Client: My target is a C-GCAxxG-C-C family protein from Merdibacter: MNTNTMATLKEKAAEYYMDGYNCAECILHAANEQWQLGLSEADMRLVSGFGAGMQCGDICGALAASVCVISRKIVRTKAHDCPALQPLVQQMISAFEQAAQARTCARIRPRAFNETTRCLTTVETAADILEQLMHAQEEMDALM

The starting design is an 88-residue minibinder: DDDEEDEEMVFEDESEYYNSVRQVLIYIMYLLRFLIFLIEALIKELNKKKGYSKAVVRRLTRDITGTIEMIEAALKRLKEVEKEEAKQ

Structure prediction before any mutation:
């Protein structure tokens, strides 16, 4: 397992994706490594079903897993005790939709799928946005 | 052609869950940051050299409006919580 701390989240997620993890799994594994989220292998398998747009072309699995990462990083007890959660998730979704031109696998895939790399660019897009958003969140936490 | 999605982003007002001035202010602060992001995205789309997408502009406009409505609701909540804290 490559533990290069200089790699971006995008680079880590790409490595997991090309190692056979699906689009949701690769995001969670990369984030777990990047931010030491303390997730077990069993915990990380919770997102496996989000692949292929929840196996039906619905919400992008990389996007869904990114939302899981946000939740894991900022929710201490429950969602309604975390006033930042809803706006941060809204921003993640909106930023992803701007970049990918859709939120669902079925609508993204026709534009983004490559026979060799499959949906790698979509994974990289989600990872890049997630890292930027969490970096901005960490800076805000330091000022508060 | 640009009829790419049938579902709007649905904004549920969550301000009623926040019971302190601090929590409501944090909620408002993050909503304002999201609003700025949306406005910047809309300006960027309108400035595209090859022309903008009507569907994207329509979506961003709706999201901006929805976010403003959430901020307005949160401001009402702020007044309620301030009044409640003043009793303590």
């Amino acid at each position: 397992m490559n533990t290069n701390t200089m790699a971006t989240l995008k680079e880590k997620a790409a490595e997991y994706y090309m190692d056979g993890y699906n689009c949701a799994e690769c995001i969670l594994h990369a984030a777990n490594e990047q931010w030491q989220l303390g997730l077990s292998e069993a915990d990380m398998r919770l997102v496996s079903g989000f692949g292929a747009g929840m196996q039906c072309g619905d919400i992008c699995g990389a996007l869904a897993a990114s939302v899981c990462v946000i939740s894991r990083k900022i929710v201490r007890t429950k969602a309604h005790d975390c006033p930042a959660l809803q706006p941060l998730v809204q921003q993640m979704i909106s930023a992803f939709e701007q970049a990918a031109q859709a939120r669902t696998c079925a609508r993204i895939r026709p534009r983004a799928f490559n026979e060799t790399t499959r949906c790698l660019t979509t994974v990289e897009t989600a990872a890049d946005i997630l890292e930027q958003l969490m970096h901005a969140q960490e800076e805000m936490d330091a000022l508060m | 052609d640009d009829d790419e999605e049938d579902e709007e982003m649905v904004f549920e007002d969550e301000s009623e869950y926040y019971n302190s001035v601090r929590q409501v202010l944090i909620y408002i602060m993050y909503l304002l940051r999201f609003l700025i992001f949306l406005i910047e995205a809309l300006i960027k789309e309108l400035n595209k050299k090859k022309g903008y997408s009507k569907a994207v502009v329509r979506r961003l406009t709706r999201d901006i409006t929805g976010t403003i409505e959430m901020i307005e609701a949160a401001l009402k909540r702020l007044k309620e919580v301030e009044k409640e804290e003043a009793k303590q």

What does the site look like?

Consultant: It centres on the target's helical stretch from A84 to Q98, with flanking loops and nearby Q137, M140 and M144. The binder meets it with an N-terminal loop and two helices. Every structure and binding effect described here is a computed prediction, not a measurement.

Client: Trial 1 combines E7Q in the binder's loop, R33S in helix 1 and M70F in helix 2. What happens?

Consultant: It ranks about the same, so the start remains the running best. S33 keeps arginine's contact with target M140, F70 only grazes the target as methionine does, and Q7 gives up a faint touch on target R103. Elsewhere, binder Y30 switches its hydrogen bond from target Q137 to D141, and binder Q23 leaves target P83.

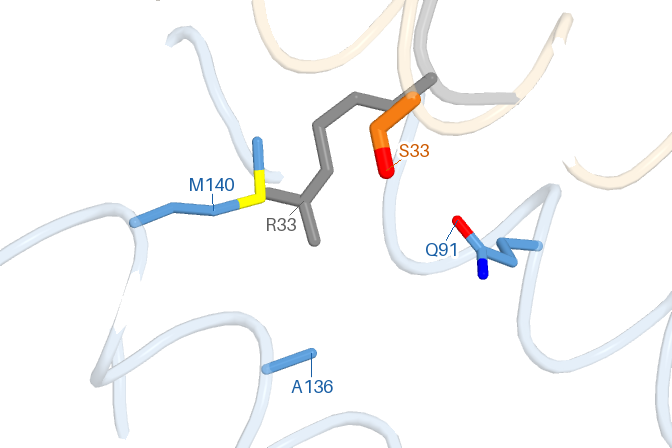
R33S is shown near target Q91, A136 and M140, with the old side chain gray, the new one orange and target residues blue. Each close-up shows one of several predicted models, with close polar atoms joined by dashes; some don't hold up in repeat predictions, and the text doesn't count them.

Client: And trial 2, with E14Q, R22T and R59S?

Consultant: Predicted binding is essentially unchanged, and the mutations are dropped. Loop residue 14 lies against target Q86 either way. T22 loses a marginal contact with target M144, and S59 in helix 2 loses the salt bridge to target E97. The combination could hide opposing effects.

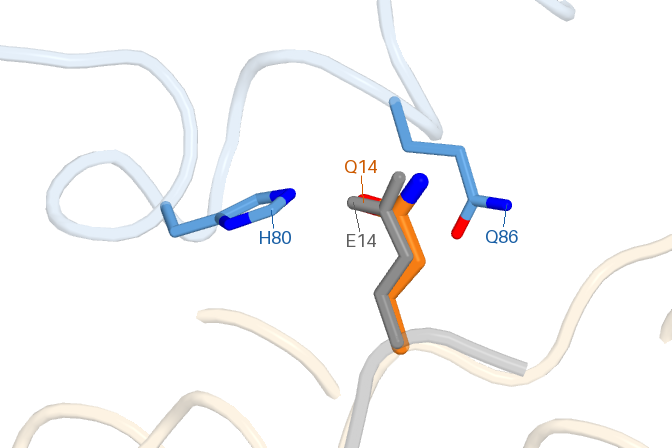
E14Q is shown with target H80 and Q86.

Client: What does Y17Q, in the loop, do in trial 3?

Consultant: It is predicted to be harmless, but is not kept. Glutamine stays against target H80 and adds a hydrogen bond to it, while binder R59 gains one to target Q98. An aromatic ring seems optional here.

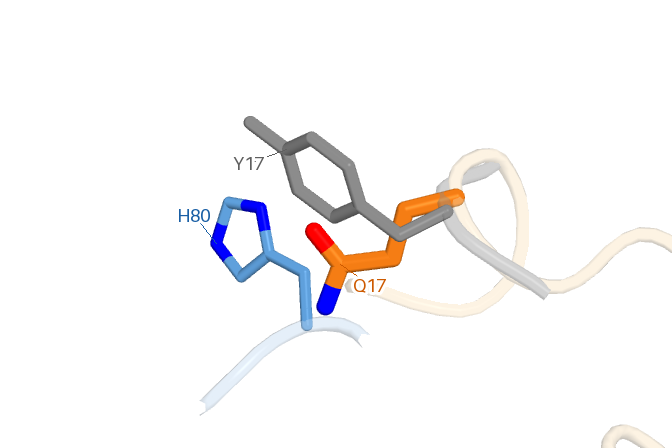
Y17Q appears beside target H80.

Client: Trial 4 puts F34W in helix 1. How does it fare?

Consultant: It is a poorer predicted binder. F34 nestles against target Q90, Q91 and S94, whereas the tryptophan design cannot be placed reliably, so its contacts are unknown. The larger ring may simply not fit.

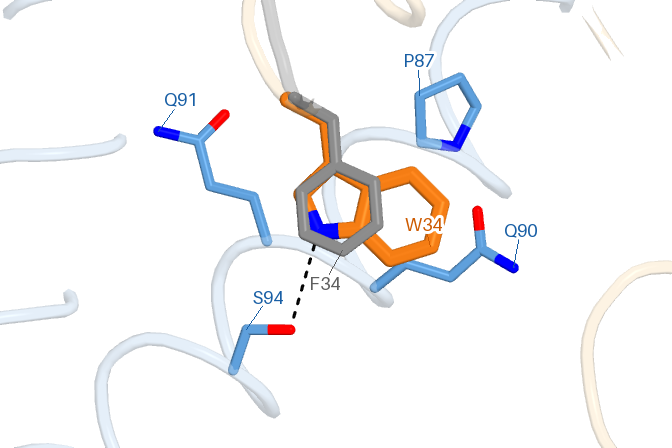
F34W is drawn with target P87, Q90, Q91 and S94.

Client: What about R59K in trial 5?

Consultant: The ranking holds level, and arginine stays. Lysine is also positive and preserves the salt bridge to target E97, though it loses arginine's snug fit there and sits near the like charge of target R103. Binder Q23 also loses contact with target P83.

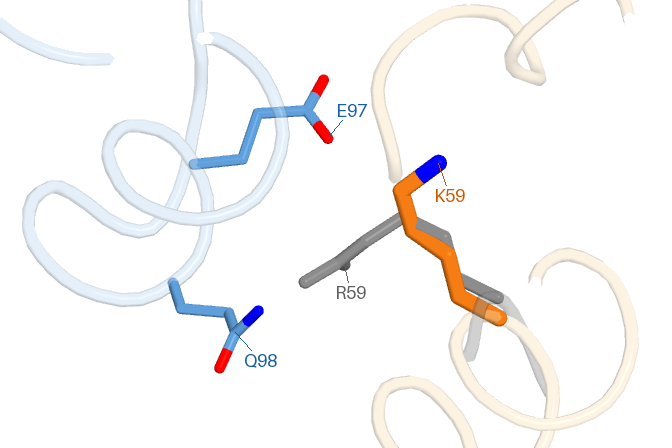
R59K is shown with target E97 and Q98.

Client: And R59A in trial 6?

Consultant: The modelled interaction gets weaker. Alanine is short and uncharged, and both the packing and the salt bridge with target E97 disappear. That is the likely cost, with a caveat: serine loses them too in trial 2 without a net penalty, perhaps because its companion mutations compensate.

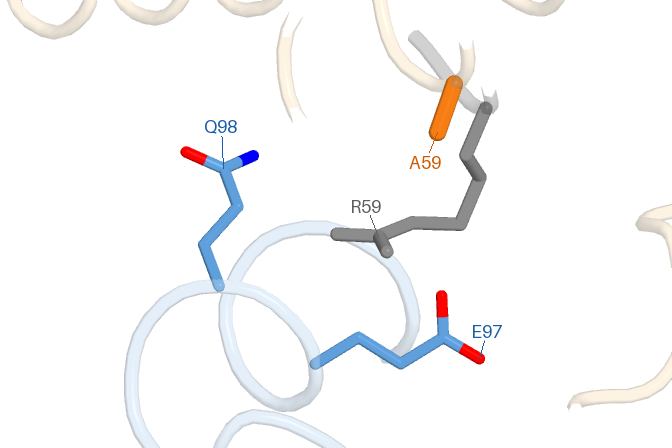
R59A is shown with target E97 and Q98.

Client: Trial 7 brings D3E and Y18T in the loop, plus L60H in helix 2. What is the result?

Consultant: It ranks worse. T18 only skims target P83, where tyrosine rests firmly, and H60 trades leucine's contact with target Q98 for a light touch on S94. E3 just reaches target R107. Binder Q23 also leaves target P83, and binder Y30 loses its hydrogen bond to target Q137. Reduced packing is a plausible cause, but no single mutation can be blamed.

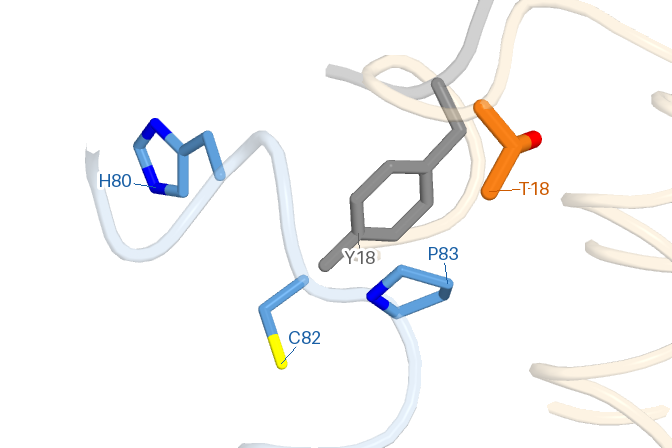
Y18T appears with target H80, C82 and P83.

Client: How does L60N do in trial 8?

Consultant: It is predicted to be neutral and is not carried forward. Asparagine replaces leucine's nonpolar contact with a hydrogen bond to the same target residue, Q98, apparently an even exchange.

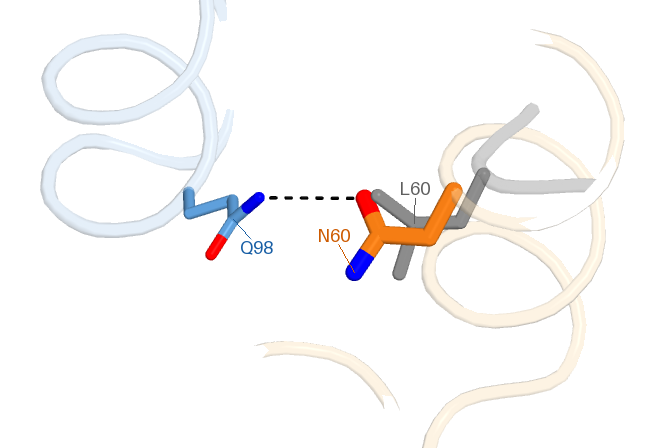
L60N is drawn beside target Q98.

Client: Trial 9 is F37Y, in helix 1. What follows?

Consultant: The modelled interaction is about as strong as before, so the start is still the running best. Both rings lie across target Q91, S94 and A95. The new hydroxyl hydrogen-bonds to the backbone of A95, and binder R59 bonds to target Q98. Added hydrogen bonds need not pay, possibly because polar groups must shed water to form them.

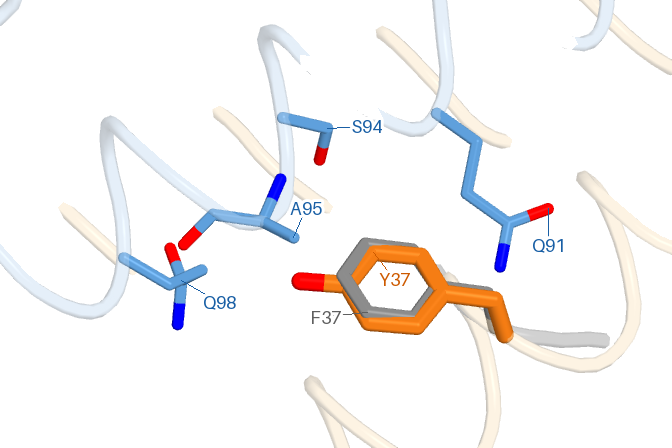
F37Y is shown with target Q91, S94, A95 and Q98.

Client: And Y30H, L31A and F37Y together, in trial 10?

Consultant: This helix 1 set is predicted to be harmful. H30 keeps target A84, P87 and the hydrogen bond to Q137, and picks up M140, but loses tyrosine's packing against L88 and Q137. A31 hardly reaches target P87, which leucine covers. New contacts from binder D3 to target R107, and binder Y18 to target H80 and C82, do not make up the difference. Y37 behaves as in trial 9, where it is neutral, so suspicion falls on the smaller side chains at 30, 31 or both.

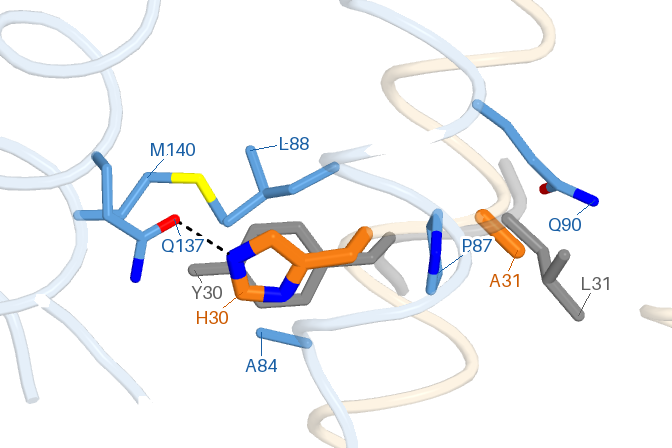
Y30H and L31A appear with target A84, P87, L88, Q90, Q137 and M140.

Client: What does R33N do in trial 11?

Consultant: It ranks better and becomes the running best. Asparagine retains the contact with target M140 and adds a hydrogen bond to target Q91. Its amide may have the right reach for a bond that neither arginine nor the serine of trial 1 makes. Other contacts shift too: binder D6 engages target R103, binder Q23 leaves target P83, and binder Y30 loses its hydrogen bond to target Q137.

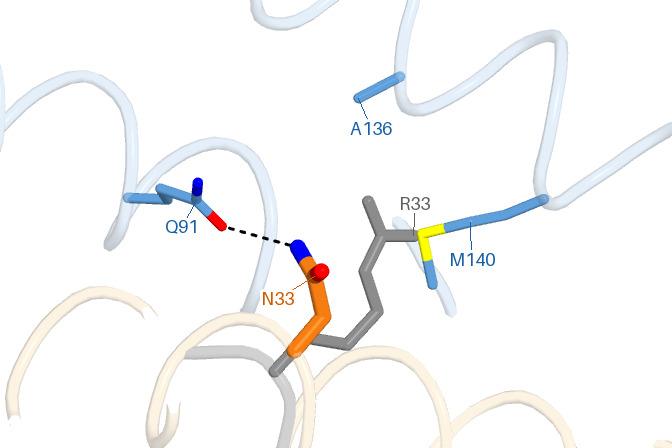
R33N is shown with target Q91, A136 and M140.

Client: Trial 12 adds E14Q to that design. How does it compare?

Consultant: The modelled interaction gets stronger, and E14Q joins R33N in the running best. Residue 14 still lies against target Q86, so its own contacts do not explain the gain, although binder Q23 returns to target P83. Removing a negative charge may help. This mutation might also offset R59S in trial 2, though the background differs.

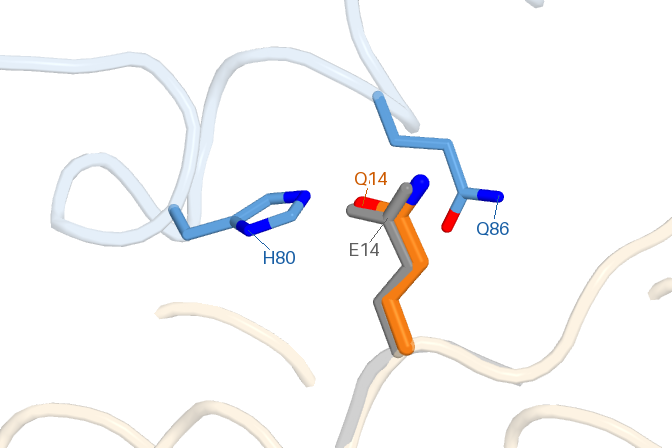
E14Q is drawn with target H80 and Q86.

Client: What about M29F, in helix 1, for trial 13?

Consultant: It makes no appreciable difference to the ranking, so M29 stays. Either side chain sits against target M140 and M144, suggesting that this greasy patch accepts a ring or a flexible chain.

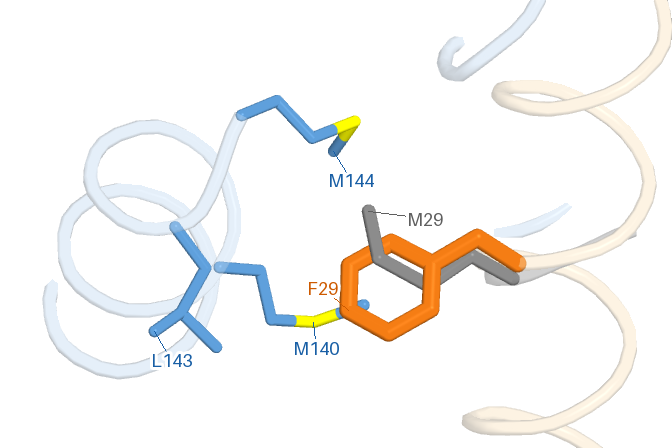
M29F appears with target M140, L143 and M144.

Client: Trial 14 makes R59A in the current running best. What happens here?

Consultant: Again it is a poorer predicted binder, and R59 is retained. Alanine forfeits the salt bridge and packing with target E97 and finds no lasting replacement. The same result in two backgrounds supports the value of that pairing.

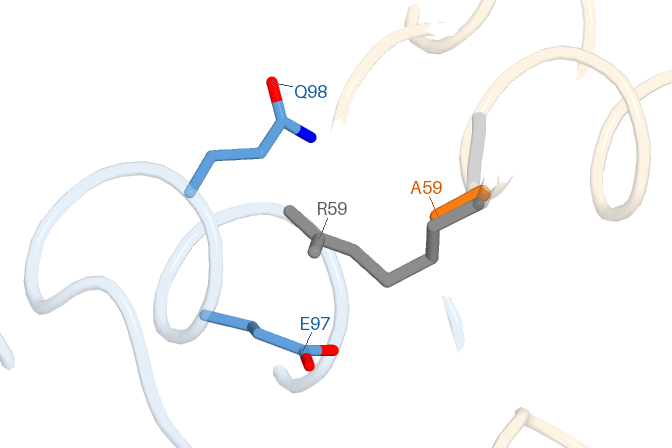
R59A is drawn beside target E97 and Q98.

Client: Trial 15 combines D13P and Y18F in the loop with F37W. How does it rank?

Consultant: It ranks better, and all three enter the running best. P13 brushes target Q86, where aspartate has no stable contact. F18 keeps target P83 and adds C82, while W37 lays a larger ring over the same target Q91, S94 and A95. In helix 2, binder R62 gains a salt bridge to target E97, albeit near the positive R103, and binder D63 hydrogen-bonds to target S94. Binder D6 lets go of target R103, T104 and R107. Fuller aromatic packing may contribute, but the credit belongs to the set.

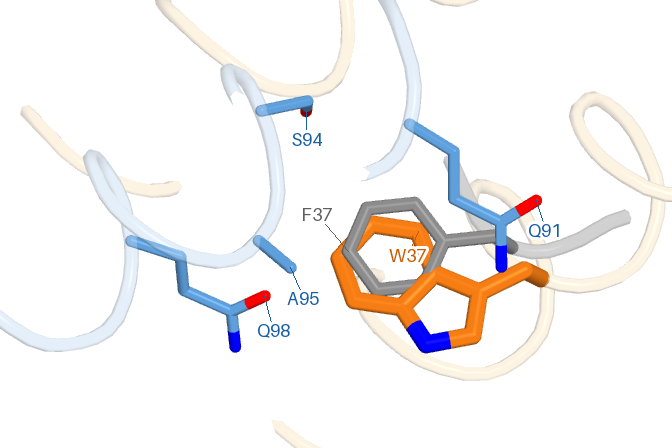
F37W is shown with target Q91, S94, A95 and Q98.

Client: And F11L, in the loop, in trial 16?

Consultant: It is predicted to be harmful and is discarded. In the running best, F11 only grazes target Q90. Leucine loses even that, and binder M9 comes away from target I93. The ring may help position the loop, which would make it matter more than its direct contact suggests.

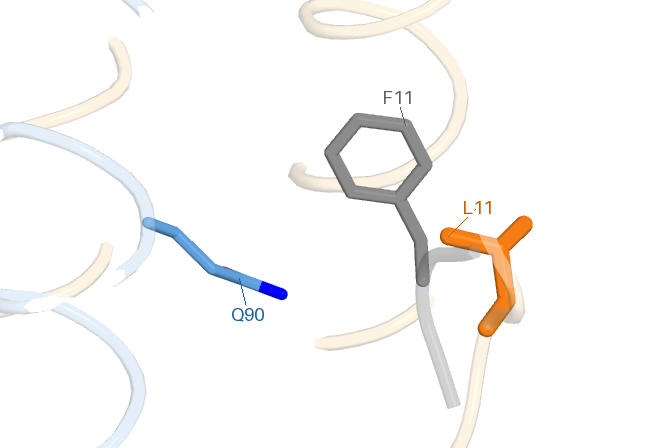
F11L appears beside target Q90.

Client: Which design is best overall?

Consultant: The one from trial 15, carrying D13P, E14Q, Y18F, R33N and F37W. It ranks far better than the start, and its interface is predicted with confidence. Its sequence is: DDDEEDEEMVFEPQSEYFNSVRQVLIYIMYLLNFLIWLIEALIKELNKKKGYSKAVVRRLTRDITGTIEMIEAALKRLKEVEKEEAKQ

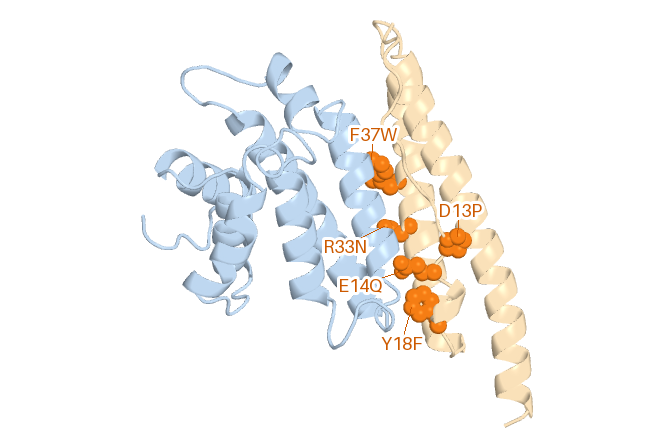
The whole final complex is shown with the target pale blue, the binder pale orange and side chains that differ from the start as orange spheres.

Client: So what does this target want from a binder?

Consultant: The predictions favor a largely hydrophobic face on helix 1. Binder I26, Y27, Y30 and L31 cover the patch around target P83 and P87, while F34 and an aromatic at 37 follow the target helix from Q90 to A95. Between them, asparagine at 33 supplies an amide for target Q91. In the binder's loop, they favor phenylalanine at 11 and neutral glutamine at 14, with P13 and F18 supported only together with W37. On helix 2, a long positive side chain at 59, arginine or lysine, suits target E97.

Binder positions 17, 29 and 60 show some latitude, accepting glutamine, phenylalanine and asparagine respectively. The predictions argue against tryptophan at 34, alanine at 59 and leucine at 11. Less certainly, since the evidence comes from combinations, they also disfavor shrinking 30 and 31 together or pairing threonine at 18 with histidine at 60.